# Designing a minibinder for a Gag-pol polyprotein from Pentapetalae

Target sequence: MFALGNAMTKFNGLNYADWSEKIQFQLGVMNLDMALIMDEKPAAITEDSTEDEKALLEDWERSNRLSLNLMRMTMADNVKPSIPNTENAREFMKNIKKFLSNKFEMKDMGVFEKT

Starting binder: SILSSKEARKLIRYLFADISKMIRQSGNSKEIVKKYKRQIARLSKDYAEYLFKRLENEIAYLERNGYSENAIKEVKKLRDLALKRLKELQ

Modelled complex:
């Protein structure tokens, strides 16, 4: 069993704050949180792109793909159908927040945190 | 000279490992800023922005969860170094 999902409680629709915090921690440890953190996807590669620009986009794309995989893998099966699919990790997190807002009337200031 | 993408990723990985260690231990918190100051000053614009935003998230997490003010202060100094670099590159 791969260790990533083994130590995490799945998102069940009620534990967003705890789940989201653990997702962000796990992605940060692996340096895979770039796609969630950066405001914009890096520019598309052209013939004039430097090796560093190519590496940056590669980092972002890997972060985007693997963070989506981690988020989906750690969601309960009865919740997944309610969250619109997307190929963009930041958009997927926004879809989760919208789902919570519609169900629990979350405040405008972003993520509603529970103790 | 500006760090390559590989060097920047390595720097950031080591930095956050050391932040985690500092937070778990009541040790030499002042050494983390000294250790990383020069390398942060060599980040490209994109990696300086990434580091700044990630440190902002770390500070918010630490404050929300009641970690020591001394540890948070050192992480804020690191955030300020990343911001300084980002401003230099504008």

Every structure and binding outcome here comes from computation, and none has been measured.

## Round 1

What happens if the binder takes the swaps Y50K and R54K, both in helix 3?

Prediction: The effect is negative. Originally, Y50 hydrogen-bonds to the target's D33 and rests against D33, M34 and I37, while R54 hydrogen-bonds to the target's G28 backbone and N31. The variant cannot be placed reliably, perhaps because lysine lacks tyrosine's broad ring. The starting design remains the running best.

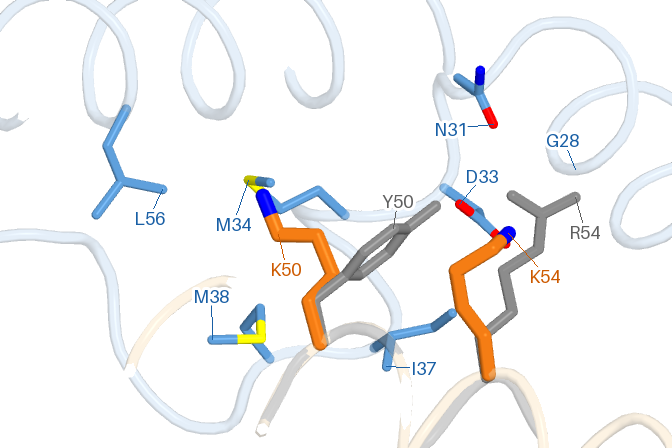
Y50K and R54K overlaid on the earlier pose near G28, N31, D33, M34 and I37, with old side chains gray, new ones orange and target residues blue. Dashes in these pictures mark polar contacts in a single prediction; some don't hold up in repeat predictions, and the text doesn't count them.

## Round 2

Suppose R13A, in helix 1, accompanies Y50K and R54K?

Prediction: Affinity is again lower than for the running best. The binder's R13 only grazes the target's N31, and trimming it does not rescue the lysine pair: the binding position stays uncertain.

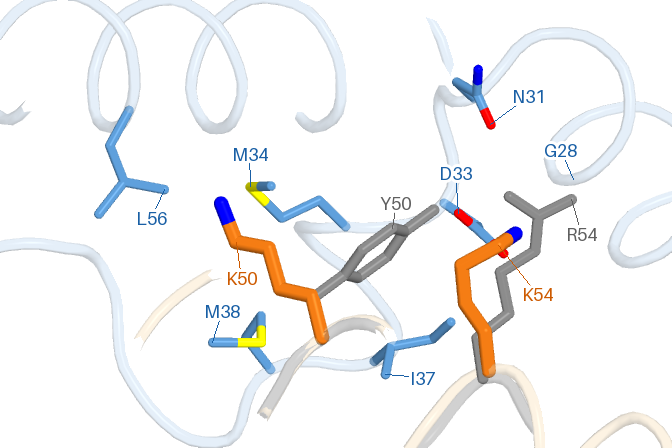
Y50K and R54K overlaid on the earlier pose beside target G28, N31, D33, M34 and I37.

## Round 3

How does the binder fare with Y47I and E49A in helix 3?

Prediction: The pair is deleterious, and no dependable complex emerges. Y47 lies against the target's M34 and L56 and hydrogen-bonds to D59, which isoleucine's side chain cannot do. Alanine removes a like charge near the target's D39, but probably also sacrifices E49's contact with M38.

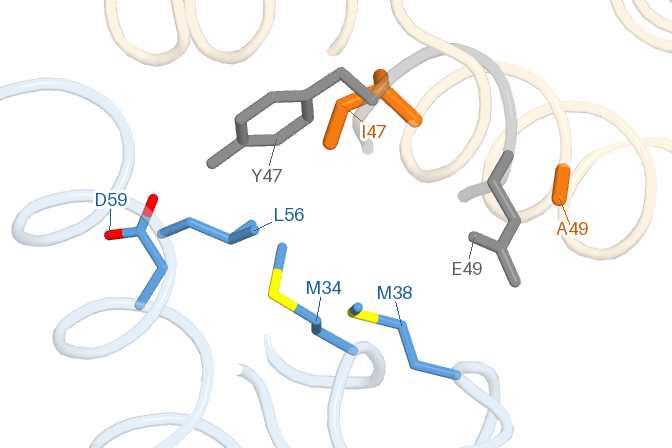
Y47I and E49A with target M34, M38, L56 and D59.

## Round 4

What if Y47I is paired with S4K, in the binder's opening loop?

Prediction: This is harmful, with the docking left unresolved. S4 merely brushes the target's D52, so the lost tyrosine, shared with round 3, is the likelier cause.

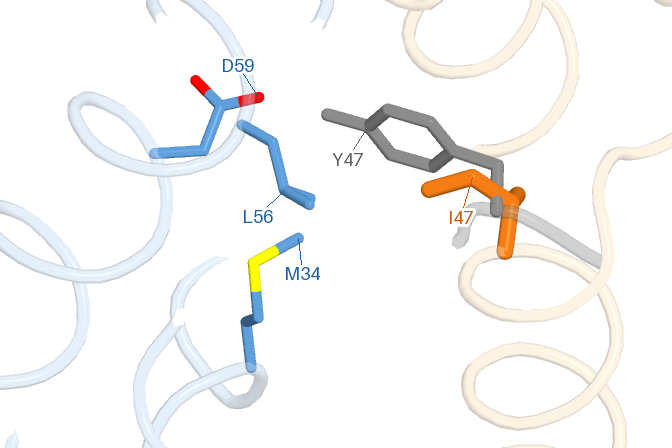
Y47I beside target M34, L56 and D59.

## Round 5

What comes of R13K, Y47F and R64Y together?

Prediction: Affinity is lower, and the model settles on no trustworthy arrangement. The binder's R13 and R64 make only glancing contact with the target's N31 and E21. Phenylalanine keeps Y47's ring but drops the hydroxyl that bonds to the target's D59. That bond may matter, though the accompanying swaps prevent a firm conclusion.

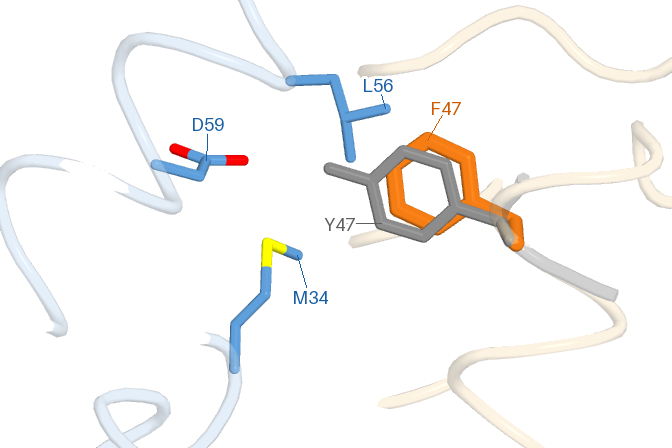
Y47F facing target M34, L56 and D59.

## Round 6

How about S4Y with K53N, in helix 3?

Prediction: The effect is negative, and the binder's placement becomes doubtful. K53 lays its hydrocarbon stem on the target's I37 and forms a salt bridge with D39. Short, neutral asparagine is poorly suited to either job, although the added bulk at binder position 4 could also contribute.

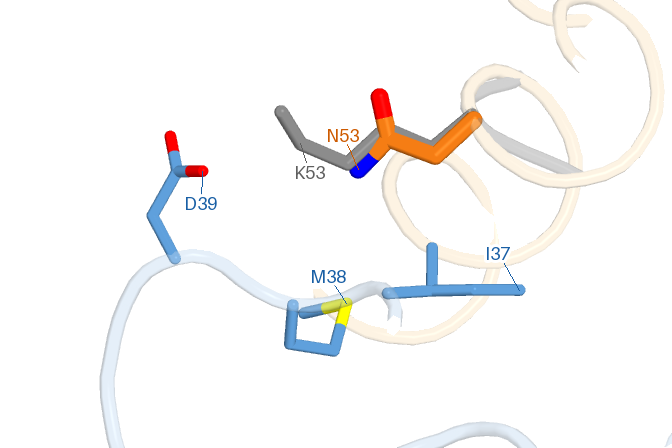
K53N overlaid on the earlier pose near target I37, M38 and D39.

## Round 7

Where do R9L, in helix 1, and K53Y lead?

Prediction: They are deleterious, yielding no convincing complex. The binder's R9 and K53 form salt bridges with the target's D59 and D39, respectively. Neither replacement is charged, so losing these attractions is a plausible explanation.

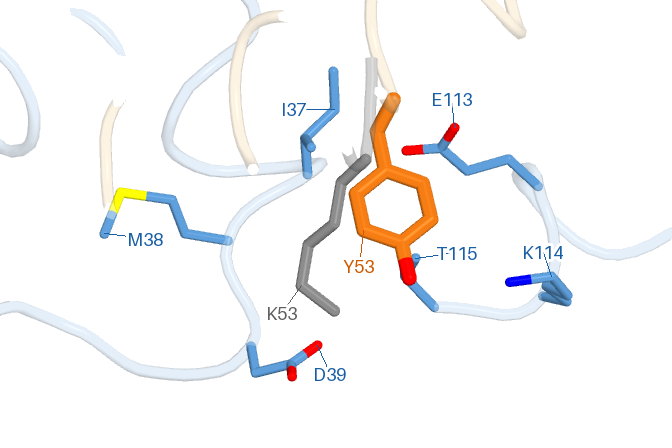
K53Y with target I37, M38, D39 and E113 to T115.

## Round 8

What should we expect from S5T, in helix 1, plus R54Q?

Prediction: Affinity is lower, and the fit is indeterminate. The binder's S5 hydrogen-bonds with the target's D52, where a branched threonine might crowd it. Glutamine is shorter than R54 and uncharged, and may struggle to reach the target's G28 and N31.

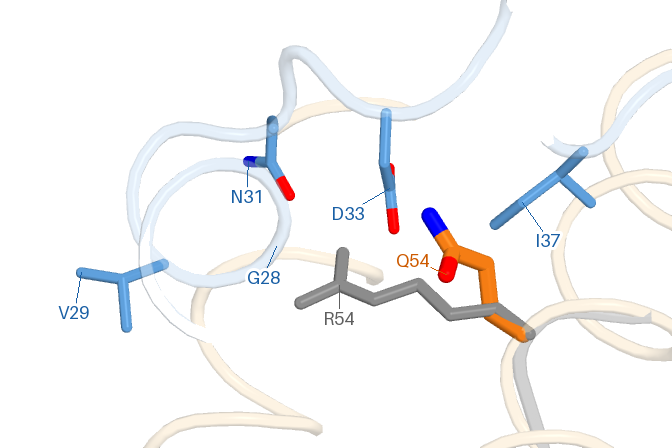
R54Q overlaid on the earlier pose near target G28, N31 and D33.

## Round 9

What do R13E and N65H, in helices 1 and 3, do together?

Prediction: They are beneficial, and this becomes the running best. The binder's E13 skims the target's N31 just as arginine did, and H65 keeps asparagine's hydrogen bond to the target's E21. These contacts are essentially unchanged and do not explain the gain.

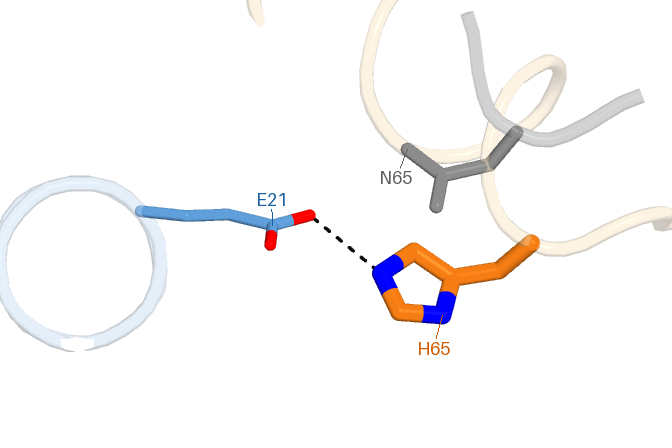
N65H beside target E21.

## Round 10

Building on that design, what follows from E49Q, Y61Q and H65F?

Prediction: The effect is negative. The binder's Q49 retains contact with M38 without the like charge near D39. Q61 still meets the target's F25 and trades tyrosine's packing on E21 for a hydrogen bond, while the binder's R54 gains contact with I37. However, F65 loses histidine's bond to the target's E21. That loss, or the missing ring at position 61, may outweigh the gains.

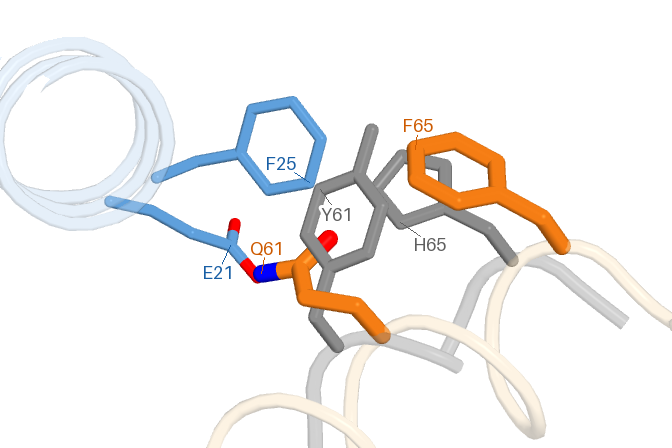
Y61Q and H65F with target E21 and F25.

## Round 11

How does the running best respond to R9Q and Y61M?

Prediction: The swaps are harmful. The binder's Q9 still touches the target's D59 and avoids a like charge near R62, but forfeits the salt bridge. M61 keeps tyrosine's contact with the target's F25 and loses E21. Either loss could account for the result.

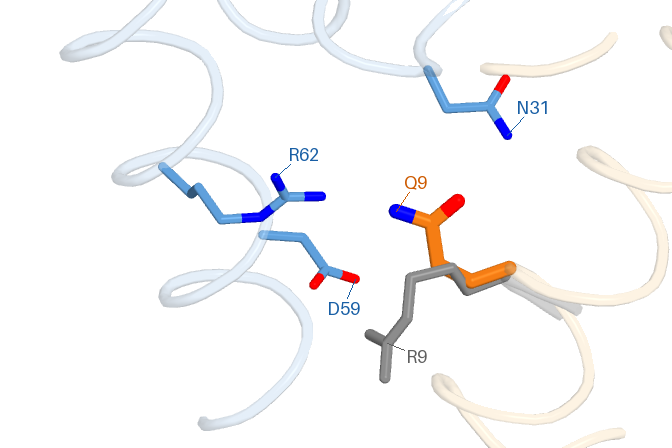
R9Q near target N31, D59 and R62.

## Round 12

What if the binder carries E13Y and Y50N?

Prediction: Affinity is much lower, with no credible binding arrangement. E13 has only a marginal contact with the target's N31, so suspicion falls on position 50. Asparagine can hydrogen-bond, but is probably too small to cover the target's M34 and I37.

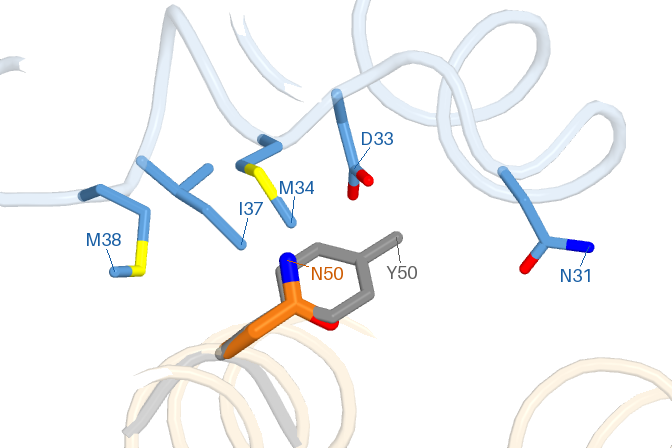
Y50N overlaid on the earlier pose beside target D33, M34, I37 and M38.

## Round 13

What is the effect of R54K with S68D, in a binder loop?

Prediction: It is strongly positive, giving a new running best. K54 preserves the hydrogen bonds to the target's G28 backbone and N31, and the salt bridge to D33 that arginine also makes by this stage. It now packs against D33 and I37 instead of G28. The binder's Y50 gains contact with M38, while R9 loses its packing on D59 but keeps the salt bridge.

Neither serine nor aspartate at binder position 68 engages the target consistently. A snugger lysine may explain the gain, though the swaps are not tested separately. Its presence here also points to Y50K as the likelier problem in rounds 1 and 2.

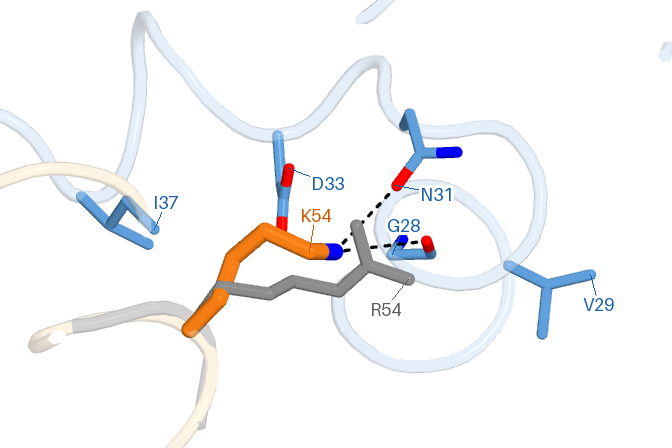
R54K among target G28, N31, D33 and I37.

## Round 14

How do E13R, Y50T and H65F compare with the running best?

Prediction: They are highly deleterious, and the binder finds no reliable position. Threonine cannot match Y50's span across the target's D33, M34, I37 and M38, and phenylalanine cannot reproduce H65's hydrogen bond to E21. E13R also reverses a swap from round 9, so the cost may be shared.

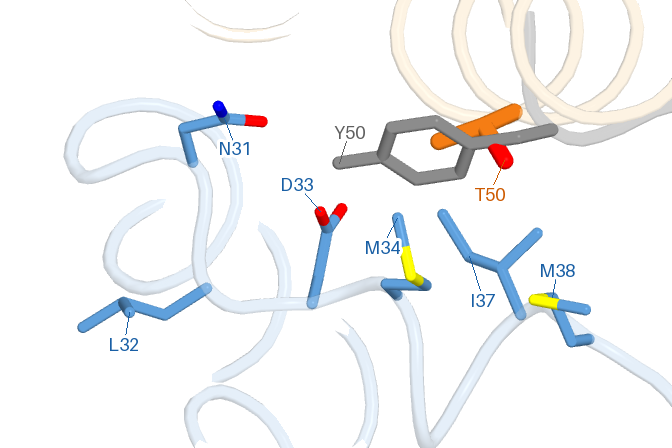
Y50T beside target D33, M34, I37 and M38.

## Round 15

What about F16Y in helix 1, N28P in a loop and I32L in helix 2?

Prediction: The trio is helpful and is carried forward as the running best. Y16 settles against the target's G28, whereas phenylalanine had no lasting contact. Glycine has no side chain, which leaves room for a ring to approach. The binder's E58 also gains contact with the target's F25. Binder positions 28 and 32 stay off the interface but might influence the fold, so Y16 cannot take sole credit.

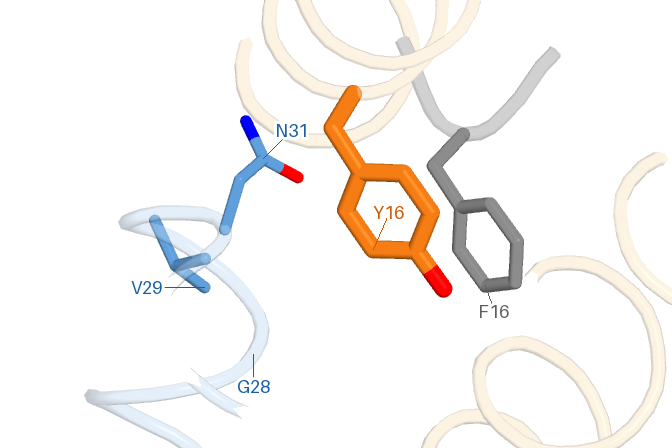
F16Y near target G28, V29 and N31.

## Round 16

What results from E49K and K54Q?

Prediction: The effect is strongly negative, leaving the complex ill-defined. Lysine at binder position 49 might be expected to suit the target's acidic D39. Glutamine, however, cannot keep K54's salt bridge to the target's D33. Round 8 also carries Q54, which suggests that this position needs a positive charge.

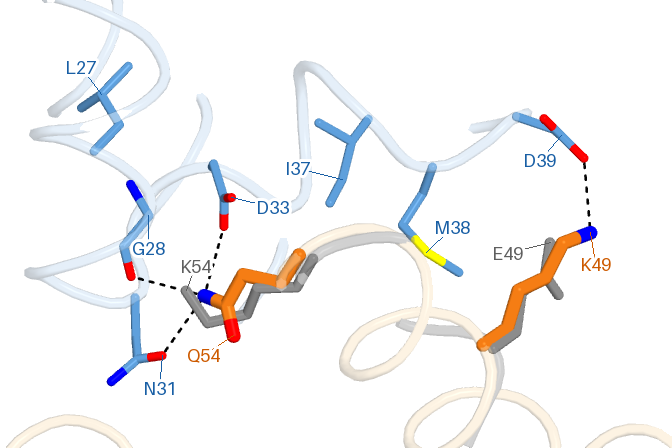
E49K and K54Q with target G28, N31, D33, M38 and D39.

## Round 17

What happens with S5H and Y61I?

Prediction: Affinity is lower. The binder's H5 gives up serine's bond to the target's D52 backbone, but hydrogen-bonds to the A55 backbone and D59 and extends its packing to L56 and D59. I61 keeps contact with the target's E21 but loses F25, as does the binder's E58, and K54 shifts its packing from D33 to I37. Uncovering F25 may cost more than histidine adds.

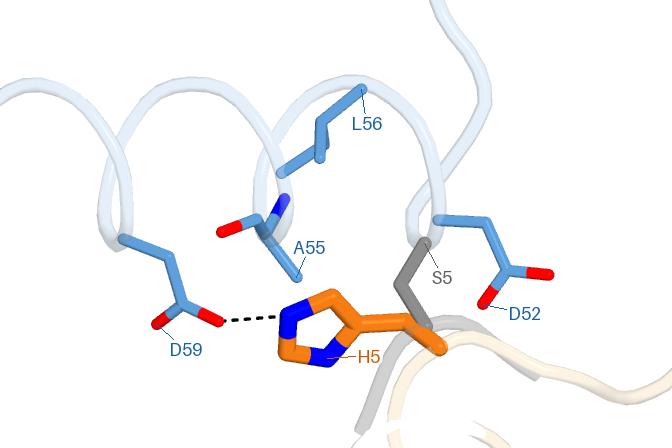
S5H beside target D52, A55, L56 and D59.

## What this target wants from a binder

The best design comes from round 15 and carries R13E, F16Y, N28P, I32L, R54K, N65H and S68D. Its interface is modelled with confidence, and its predicted affinity is much higher than that of the starting design.

Final binder: SILSSKEARKLIEYLYADISKMIRQSGPSKELVKKYKRQIARLSKDYAEYLFKKLENEIAYLERHGYDENAIKEVKKLRDLALKRLKELQ

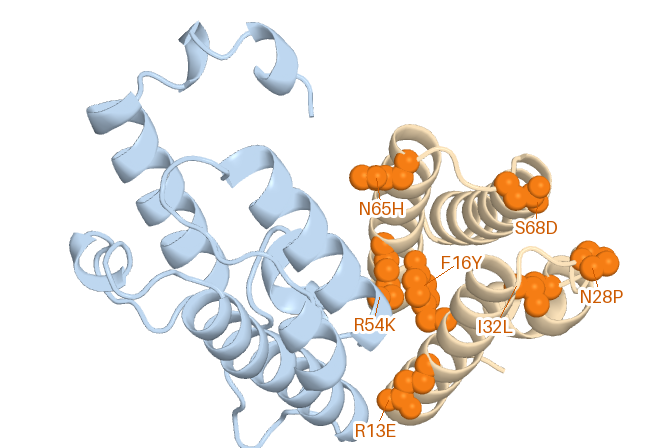
The final complex, with the target pale blue, the binder pale orange and side chains that differ from the start as orange spheres.

Because every round combines swaps, preferences at individual positions are inferences. The predictions favor tyrosines along binder helix 3: Y47 against the target's M34, L56 and D59, Y50 across D33, M34, I37 and M38, and Y61 over E21 and F25. Ring and hydroxyl both appear useful at positions 47 and 50.

They also favor positive side chains facing the target's acids: the binder's R9 at D59, K53 at D39 and K54 at D33, with K54 also reaching G28 and N31. At the edges, the preferred design has a small serine at position 5 beside the target's D52, a tyrosine at 16 against G28, and a hydrogen-bonding histidine at 65 that joins R64 at E21.

The predictions argue against replacing the helix 3 tyrosines, neutralizing the salt bridges, or putting a side chain that cannot hydrogen-bond at binder position 65.